# Side-chain swaps in a minibinder for a DUF3168 protein

The target is a DUF3168 domain-containing protein from Hyphomicrobiales.

Target sequence: MSAPSHELVGLATARLRTYAPLTALIGANRVFLRVPDEERPPYVAMGEAVTRRSDVTCRRSTTVDLTVHAYSISSNSLQDVRAIADAVATALHDYPLALPTKRLVTLEHHGERVFYDVDGITGHAVVDFAAIIETP

Starting binder: MDPTIREFRRMADEHLRARAEGAPPGRVDDLLYEAVRFAKRSFKEYAEEGTGEAERRYRALEREFRRFVRRLARALAALQ

Computed backbone of the complex, before any changes:
């Protein structure tokens, strides 16, 4: 991962771990960079962060596409992950993450998909974000 | 009958019965998770063994798992 995407993922993870509406749904310490083996849902997993360099006149910026995943196995799996996805989107959309060495210009929620995973039982949400990050 | 198939059917039936009888949500969710976990562990064991018999058992369990998913989908649709 590039340095911009690494900083973004780290700070986004920390924000999600402290966002009370989310932790009320999934419990404390349930946002993972790497999901433990056999971890029981519900939880959130940080997804892929795809970096695109943007070379514009007078500016040095990077676009990072970030996904965040939510999972639930319950009586109402889809309803659960829709609520989790909404909390994730609210936590990060326009949130001013203080990146250590870069400047976050924008962080926008771009949409989500909610569906059953391939097993037909696990509820799964993919929440999409786009960030614009400038190197000072 | 394969003892794994018998046990999975028992777990699936227990979950669906608990759901139909309005058992507490925590109980219903625990039964669902345990059935899914049991099946996933069994699939992994069969895949790691890699014999023709293990493959047949894998496919048999897969059919049972798909049957459970269909039963669950019908139960959820009935609440709509």
């Amino acid at each position: 991962m590039s340095a911009p995407s690494h900083e973004l993922v780290g700070l986004a993870t920390a924000r999600l771990r402290t966002y009370a509406p989310l932790t009320a749904l999934i419990g404390a310490n349930r946002v993972f960079l790497r999901v433990p083996d056999e971890e029981r849902p519900p939880y959130v997993a940080m997804g892929e962060a795809v970096t695109r360099r943007s070379d514009v006149t007078c500016r040095r910026s990077t676009t990072v596409d970030l996904t965040v995943h939510a999972y639930s196995i319950s009586s109402n799996s889809l309803q659960d992950v829709r609520a989790i996805a909404d909390a994730v989107a609210t936590a990060l959309h326009d949130y001013p993450l203080a990146l250590p060495t870069k400047r976050l210009v924008t962080l926008e929620h771009h949409g989500e998909r909610v569906f059953y995973d391939v097993d037909g039982i696990t509820g799964h949400a993919v929440v999409d974000f786009a960030a614009i990050i400038e190197t000072p | 009958m394969d003892p794994t198939i018998r046990e999975f059917r028992r777990m699936a039936d227990e979950h669906l019965r608990a759901r139909a009888e309005g058992a507490p949500p925590g109980r219903v969710d625990d039964l669902l998770y345990e059935a899914v976990r049991f099946a996933k562990r069994s699939f992994k064991e069969y895949a790691e063994e890699g014999t023709g018999e293990a493959e047949r058992r894998y496919r048999a369990l897969e059919r049972e798992f798909r049957r459970f998913v269909r039963r669950l989908a019908r139960a959820l649709a009935a609440l709509q």

Nothing here is measured: all structures and effects on binding are a model's predictions.

## 1. Y33W/L76K

In helix 2, binder Tyr33 hydrogen-bonds to the backbone of target Glu38 and rests on target Arg40. In helix 3, Leu76 grazes target Ser75 and Tyr116. What do tryptophan and lysine do here?

Prediction: The mutant is expected to enhance affinity and becomes the parent sequence. Trp33 gives up the hydrogen bond but covers target Glu38, Glu39, Arg40, Pro41 and Ile73, while Lys76 hydrogen-bonds to target Tyr116. The broader ring probably suits this loop surface, though either swap could supply the gain.

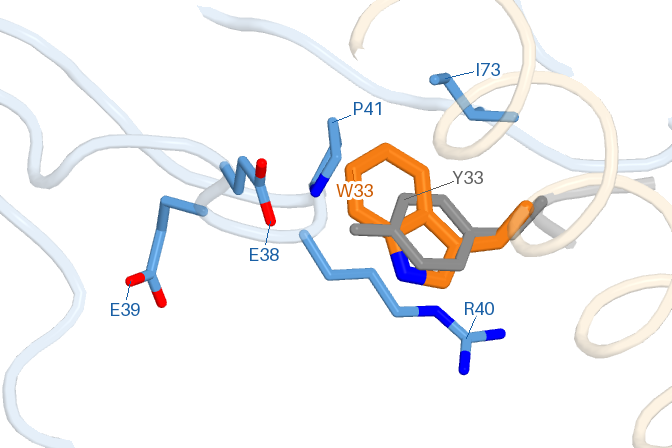
Y33W beside target Glu38, Glu39, Arg40, Pro41 and Ile73, with the old side chain gray, the new one orange and the target's residues blue. Only one of the repeated predictions is pictured each time, with dashes for its possible hydrogen bonds; the description keeps to bonds found in a majority of the models.

## 2. D30H/F65I

Binder Asp30 forms a salt bridge with target Arg40, and Phe65 lies against target Asp119 and Ile121. How do histidine and isoleucine compare?

Prediction: Predicted affinity decreases sharply. His30 hardly reaches the arginine, and Ile65 keeps only target Asp119. Losing both a charge pair and hydrophobic cover is the likely cost.

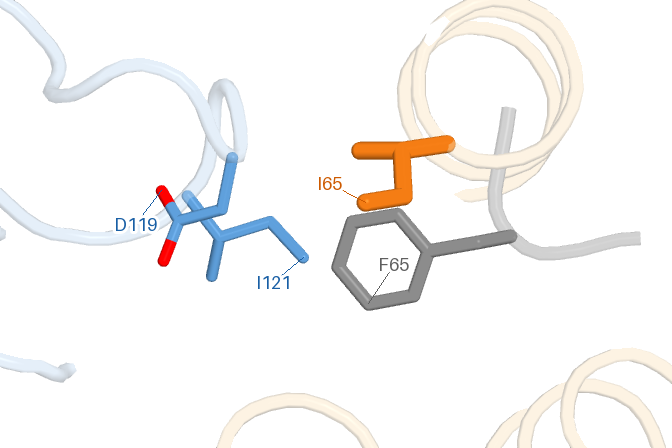
F65I with target Asp119 and Ile121.

## 3. L32F/L72Q

Binder Leu32 nestles among target Ile73, Ser74 and Ile121, and Leu72 also touches that Ile121. What if one grows and the other turns polar?

Prediction: This mutant is far inferior by the score. The binder shifts, neither new residue holds a steady contact, and binder Asp29 lets go of target Ser74 and Ser75. Phenylalanine may be too bulky for leucine's niche.

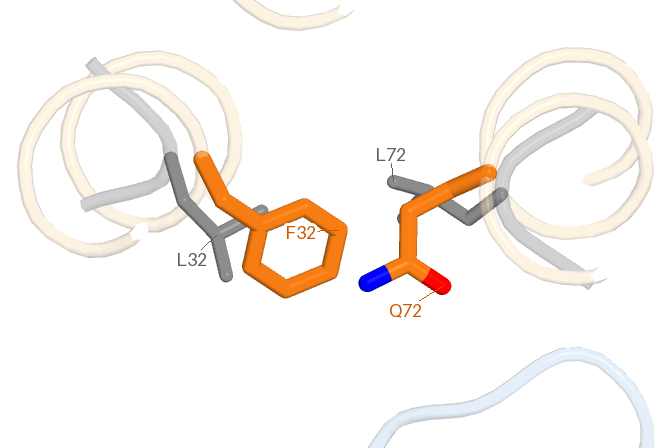
L32F/L72Q, with the old binder laid onto the new pose and no target residue near enough to draw.

## 4. L32H/F68P

Binder Phe68, in helix 3, shares target Ile121 with Leu32. What follows from histidine at 32 and proline at 68?

Prediction: By the model, binding is much less likely, and no reliable pose emerges. Histidine brings polarity to a hydrophobic contact, and proline may break the helix.

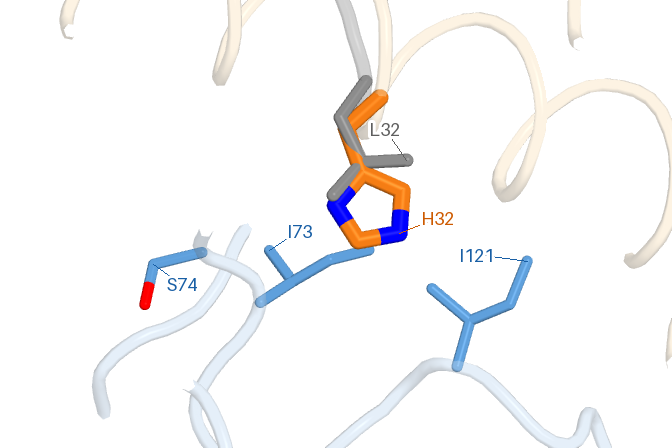
L32H with target Ile73, Ser74 and Ile121.

## 5. R37E/K44V

Binder Arg37 and Lys44, both in helix 2, only brush target Glu38 and Asp37, respectively. Does it matter what sits there?

Prediction: The pair is predicted to be very harmful. Binder Glu37 puts a negative charge near target Glu38, and Val44 makes no lasting contact. Electrostatics acts at a distance, so this acidic loop probably favors positive neighbors even when they scarcely touch it.

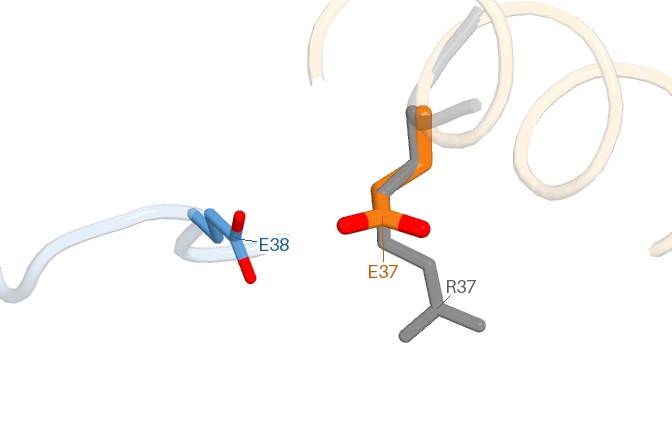
R37E with target Glu38.

## 6. L32K/F68R

Here binder Leu32 and Phe68, both against target Ile121, become long, positive residues. How does the mutant fare?

Prediction: It is expected to reduce affinity greatly. Lys32 hydrogen-bonds to the backbones of target Ile73, Ser74 and Ile121, but Arg68 nearly loses Ile121, and binder Lys40 loses its salt bridge to target Asp119. The new bonds probably cannot repay the cost of burying a charge.

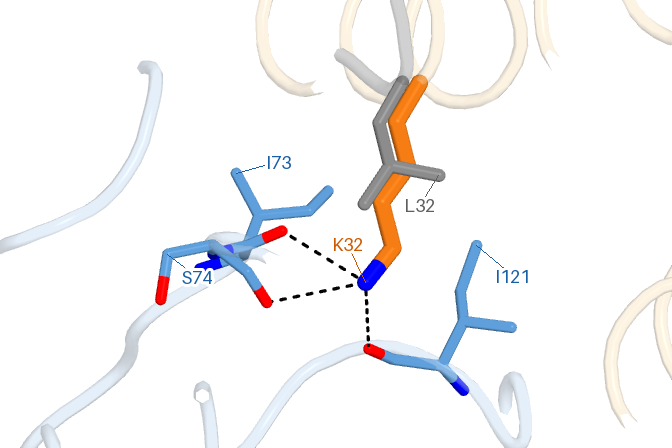
L32K with target Ile73, Ser74 and Ile121.

## 7. L32F/K40E

Binder Leu32 sits by target Ile73, Ser74 and Ile121, while Lys40 pairs with target Asp119. What comes of a ring and a charge reversal?

Prediction: Predicted affinity decreases steeply, and the model cannot place the binder with confidence. Crowding at 32 and repulsion from target Asp119 are both plausible causes.

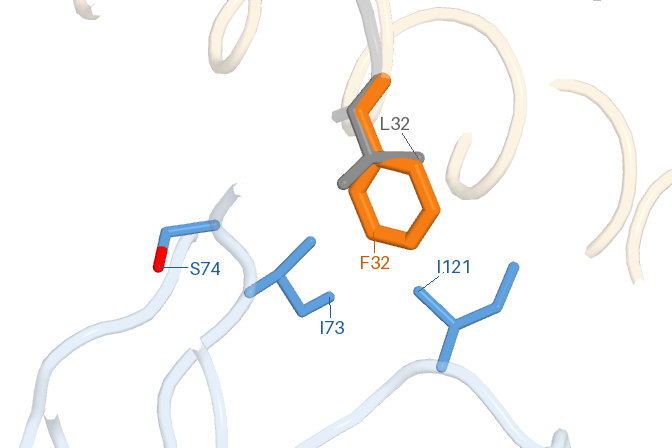
L32F, laid onto the parent's pose, with target Ile73, Ser74 and Ile121.

## 8. R41Y/K44H

Binder Arg41 forms a salt bridge with target Glu38, and Lys44 skims target Asp37. Can tyrosine and histidine stand in?

Prediction: The mutant is inferior by the score. Tyr41 only grazes the glutamate, and His44 has no steady partner. Removing two positive charges beside an acidic loop probably explains it.

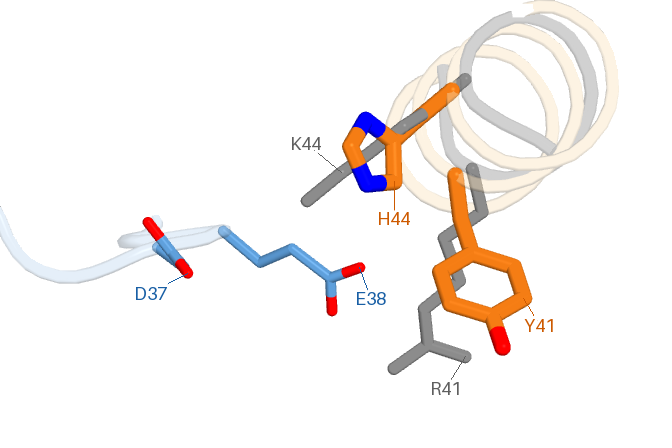
R41Y/K44H with target Asp37 and Glu38.

## 9. D13A/V36A

Binder Asp13, in helix 1, has no steady target contact, whereas Val36 leans on target Ile121. What happens when both shrink to alanine?

Prediction: The change is predicted to be harmful. Ala13 stays clear of the target and Ala36 hardly reaches Ile121. Binder Leu32 and Phe68 lose that isoleucine too, suggesting that valine supports the surrounding cluster.

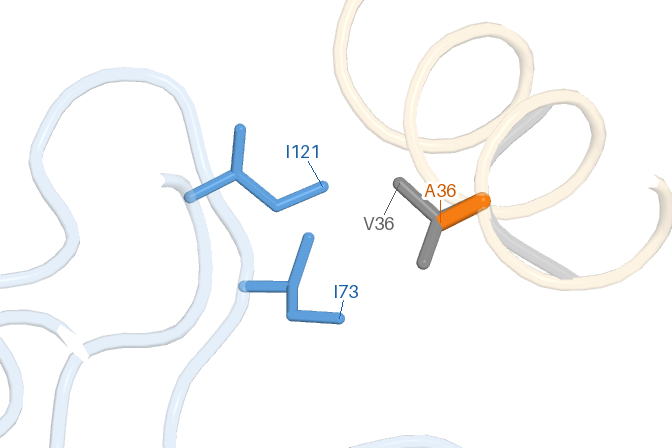
V36A with target Ile73 and Ile121.

## 10. R19H/R41H

Binder Arg19, in helix 1, lightly touches target Ser75, and Arg41 pairs with target Glu38. What do two histidines do?

Prediction: They are predicted to be harmless but bring no gain, so the parent sequence stays. His19 remains marginal, while His41 lies against the glutamate and hydrogen-bonds to it. This salt bridge appears replaceable.

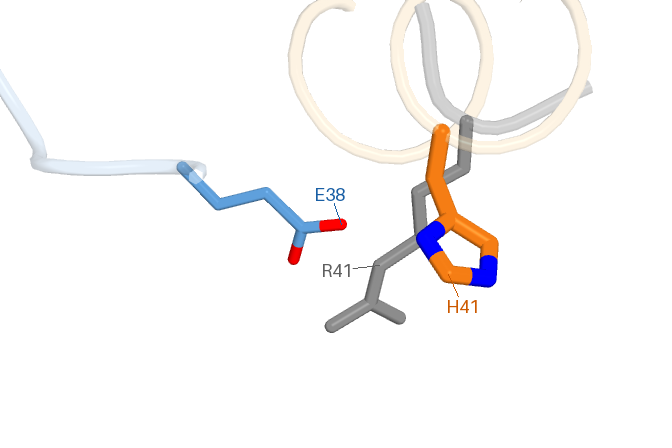
R41H with target Glu38.

## 11. D30Y/V36G

Binder Asp30 pairs with target Arg40, and Val36 touches target Ile121. Where do tyrosine and glycine leave the design?

Prediction: It is far less likely to bind, by the model. Tyr30 rests on the arginine without balancing its charge, and Gly36 scarcely meets the isoleucine. Binder Asp29, Leu32 and Trp33 each shed a contact, perhaps because glycine loosens helix 2.

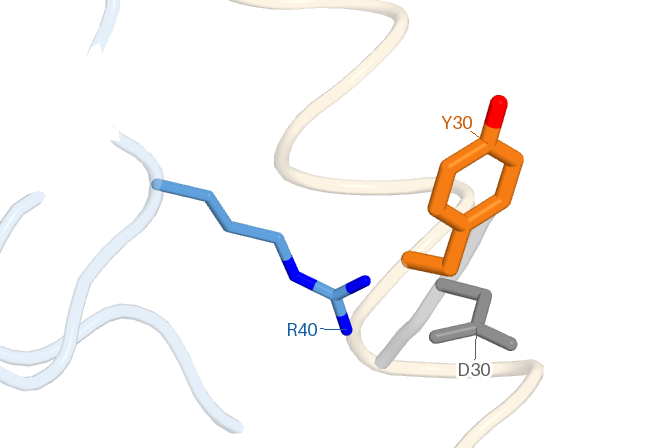
D30Y with target Arg40.

## 12. F38Y/F65Y

Binder Phe38 makes no steady target contact, while Phe65 covers target Asp119 and Ile121. What is the effect of adding a hydroxyl to each?

Prediction: The mutant is expected to reduce affinity. Binder Tyr38 stays off the target and Tyr65 keeps both partners, so the contacts do not explain the decline.

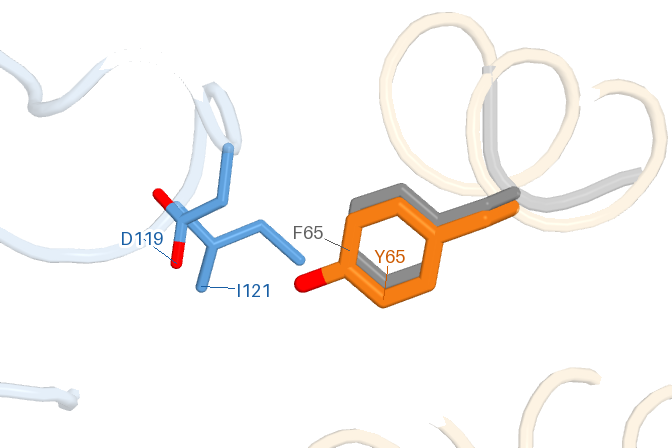
F65Y with target Asp119 and Ile121.

## 13. D29S/R41Q

Binder Asp29 touches target Ser74 and hydrogen-bonds to both the backbone and side chain of target Ser75. Arg41 pairs with target Glu38. Can neutral polar residues do these jobs?

Prediction: Predicted affinity decreases greatly. Ser29 leaves the serines for a hydrogen bond to target Arg40. Gln41 holds target Glu38 much as the tolerated histidine does, making the swap at 29 the likelier cause.

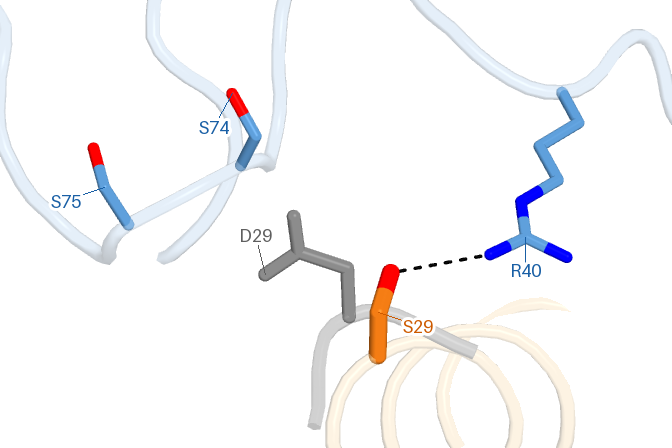
D29S with target Arg40, Ser74 and Ser75.

## 14. D29M/R41K

The same binder positions, Asp29 at the target's serines and Arg41 at its Glu38, now receive methionine and lysine. What results?

Prediction: By the score, this mutant is markedly inferior. Met29 lies against target Ile73 and Ser74 without hydrogen bonds, and Lys41 touches Glu38 without a salt bridge. Nonpolar contact seems a poor substitute for aspartate's hold on target Ser75.

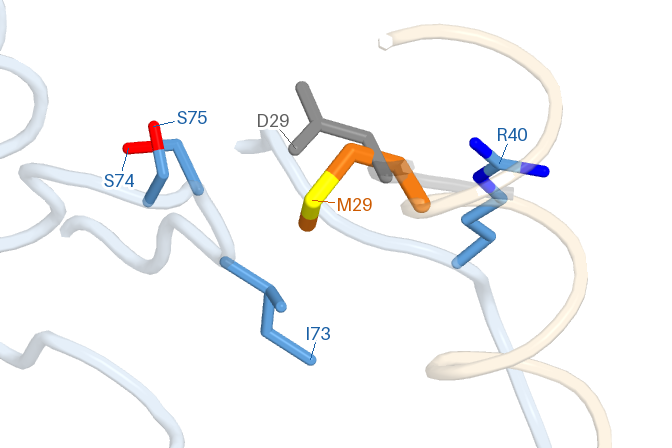
D29M with target Arg40, Ile73, Ser74 and Ser75.

## 15. I5S/L72R

Binder Ile5, in helix 1, has no steady target contact, and Leu72 rests on target Ile121. How do serine and arginine perform?

Prediction: The pair is predicted to be helpful, and this mutant becomes the parent sequence. Arg72 keeps Ile121 and adds a hydrogen bond to the backbone of target Ser74. Binder Lys76 gains one to the backbone of target Ser75, although Val36 slips off Ile121. Ser5 remains uninvolved, so arginine probably drives the gain, with a stem that packs and a tip that bonds.

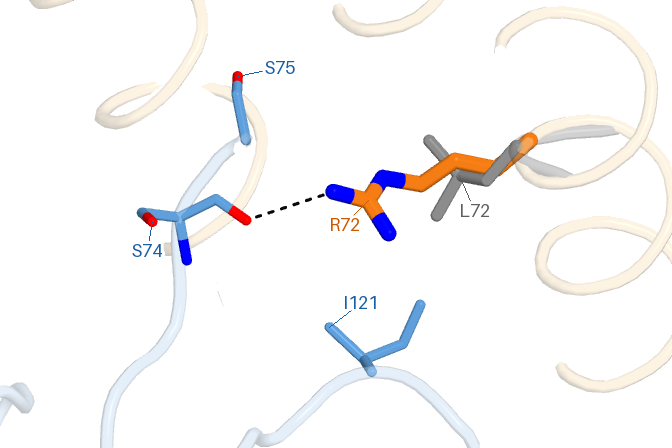
L72R with target Ser74, Ser75 and Ile121.

## 16. D29N/L32F

Binder Asp29 holds target Ser74 and Ser75, next to Leu32 on target Ile73, Ser74 and Ile121. What about an amide and an aromatic ring?

Prediction: Binding becomes much less likely by the model, with no dependable pose. Asparagine lacks the charge that probably strengthens aspartate's hydrogen bonds, and phenylalanine may crowd the site.

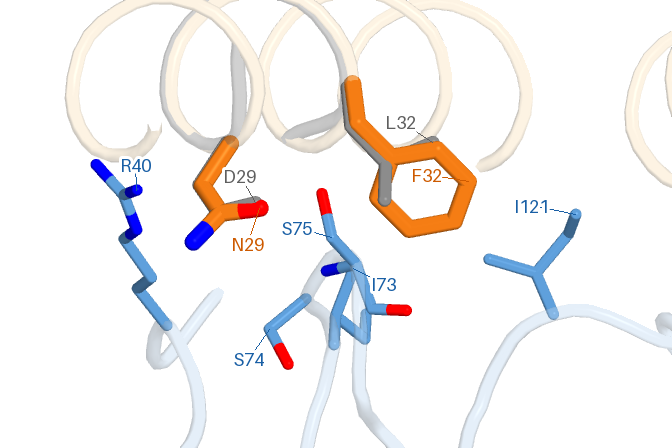
D29N/L32F, laid onto the parent's pose, with target Arg40, Ile73, Ser74, Ser75 and Ile121.

## 17. E62L/A75V

Binder Glu62 and Ala75, in helix 3, have no steady target partners. Does making them more hydrophobic change anything?

Prediction: Predicted affinity is about the same, and the parent sequence is kept. Neither new side chain engages the target, which probably explains the indifference.

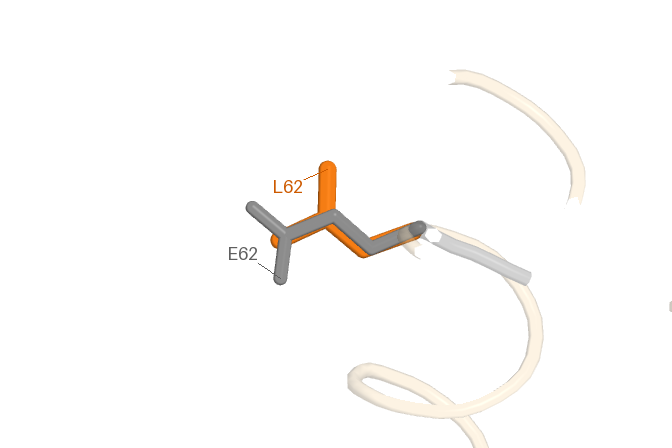
E62L, with no target residue near enough to draw.

## 18. D29N/L32H

Binder Asp29, bonded to target Ser75, becomes asparagine, while Leu32, between target Ile73 and Ile121, becomes histidine. How does this combination do?

Prediction: It is predicted to be severely harmful, and the binder's placement is uncertain. Both residues probably fit their neighbors poorly, but their effects cannot be separated.

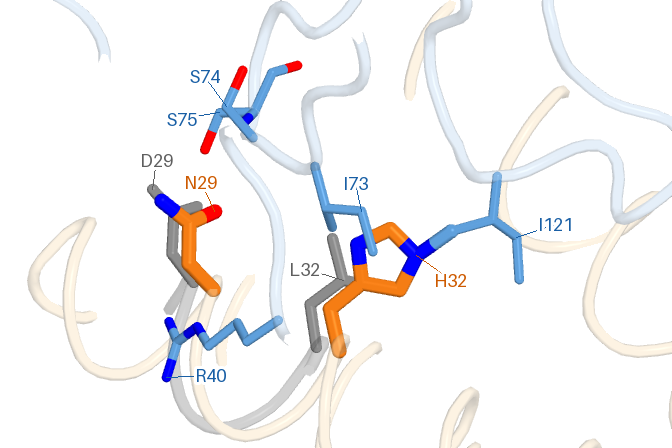
D29N/L32H with target Arg40, Ile73, Ser74, Ser75 and Ile121.

## 19. W33K/V69N

Binder Trp33 spans target Glu38 through Pro41 and Ile73, and Val69 lies on target Gly120 and Ile121. What do lysine and asparagine offer?

Prediction: The mutant is expected to reduce affinity drastically and yields no trustworthy pose. Polar side chains probably cannot replace the nonpolar cover at these two patches.

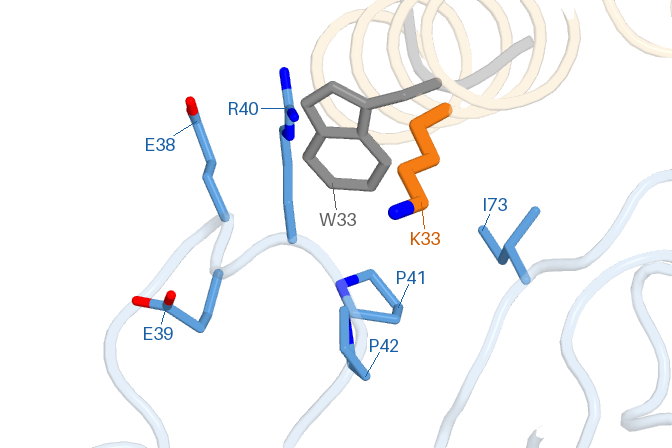
W33K with target Glu38, Glu39, Arg40, Pro41, Pro42 and Ile73.

## What the target wants

The best design is mutant 15, carrying I5S/Y33W/L72R/L76K. It is far superior to the start by the score, and its predicted interface is confident.

Final binder: MDPTSREFRRMADEHLRARAEGAPPGRVDDLLWEAVRFAKRSFKEYAEEGTGEAERRYRALEREFRRFVRRRARAKAALQ

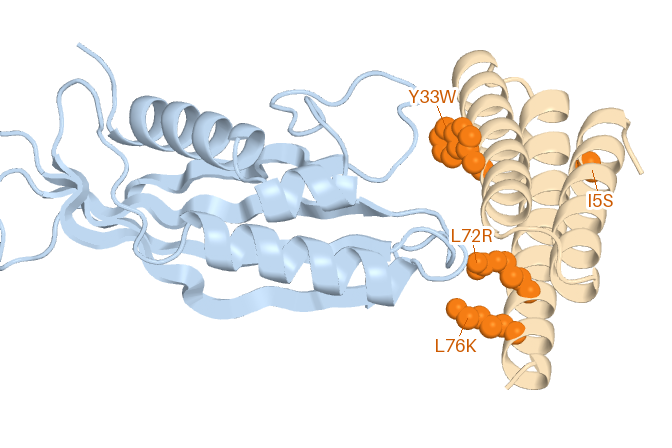
The whole final complex, with the target pale blue, the binder pale orange and the side chains that differ from the start as orange spheres.

The predictions favor a hydrophobic center built by binder helices 2 and 3. Binder Leu32, Phe65 and Val69 surround target Ile121, and Trp33 spreads over the target's loop from Glu38 to Pro41. At the target's serines, they favor hydrogen bonding: binder Asp29 and Lys76 to Ser75, and Arg72 to the backbone of Ser74.

Around the edge, they favor complementary charges. Binder Asp30 meets target Arg40, while binder Lys40, Arg41 and Lys44 meet target Asp119, Glu38 and Asp37, respectively. Histidine also appears acceptable at binder position 41.

They disfavor aromatic or charged replacements for binder Leu32, loss of Asp29 or Asp30, shrinking Val36, proline or glycine within the contact helices, and acids facing the target's acidic loops. Because every mutant carries two swaps, each single-position preference remains an inference.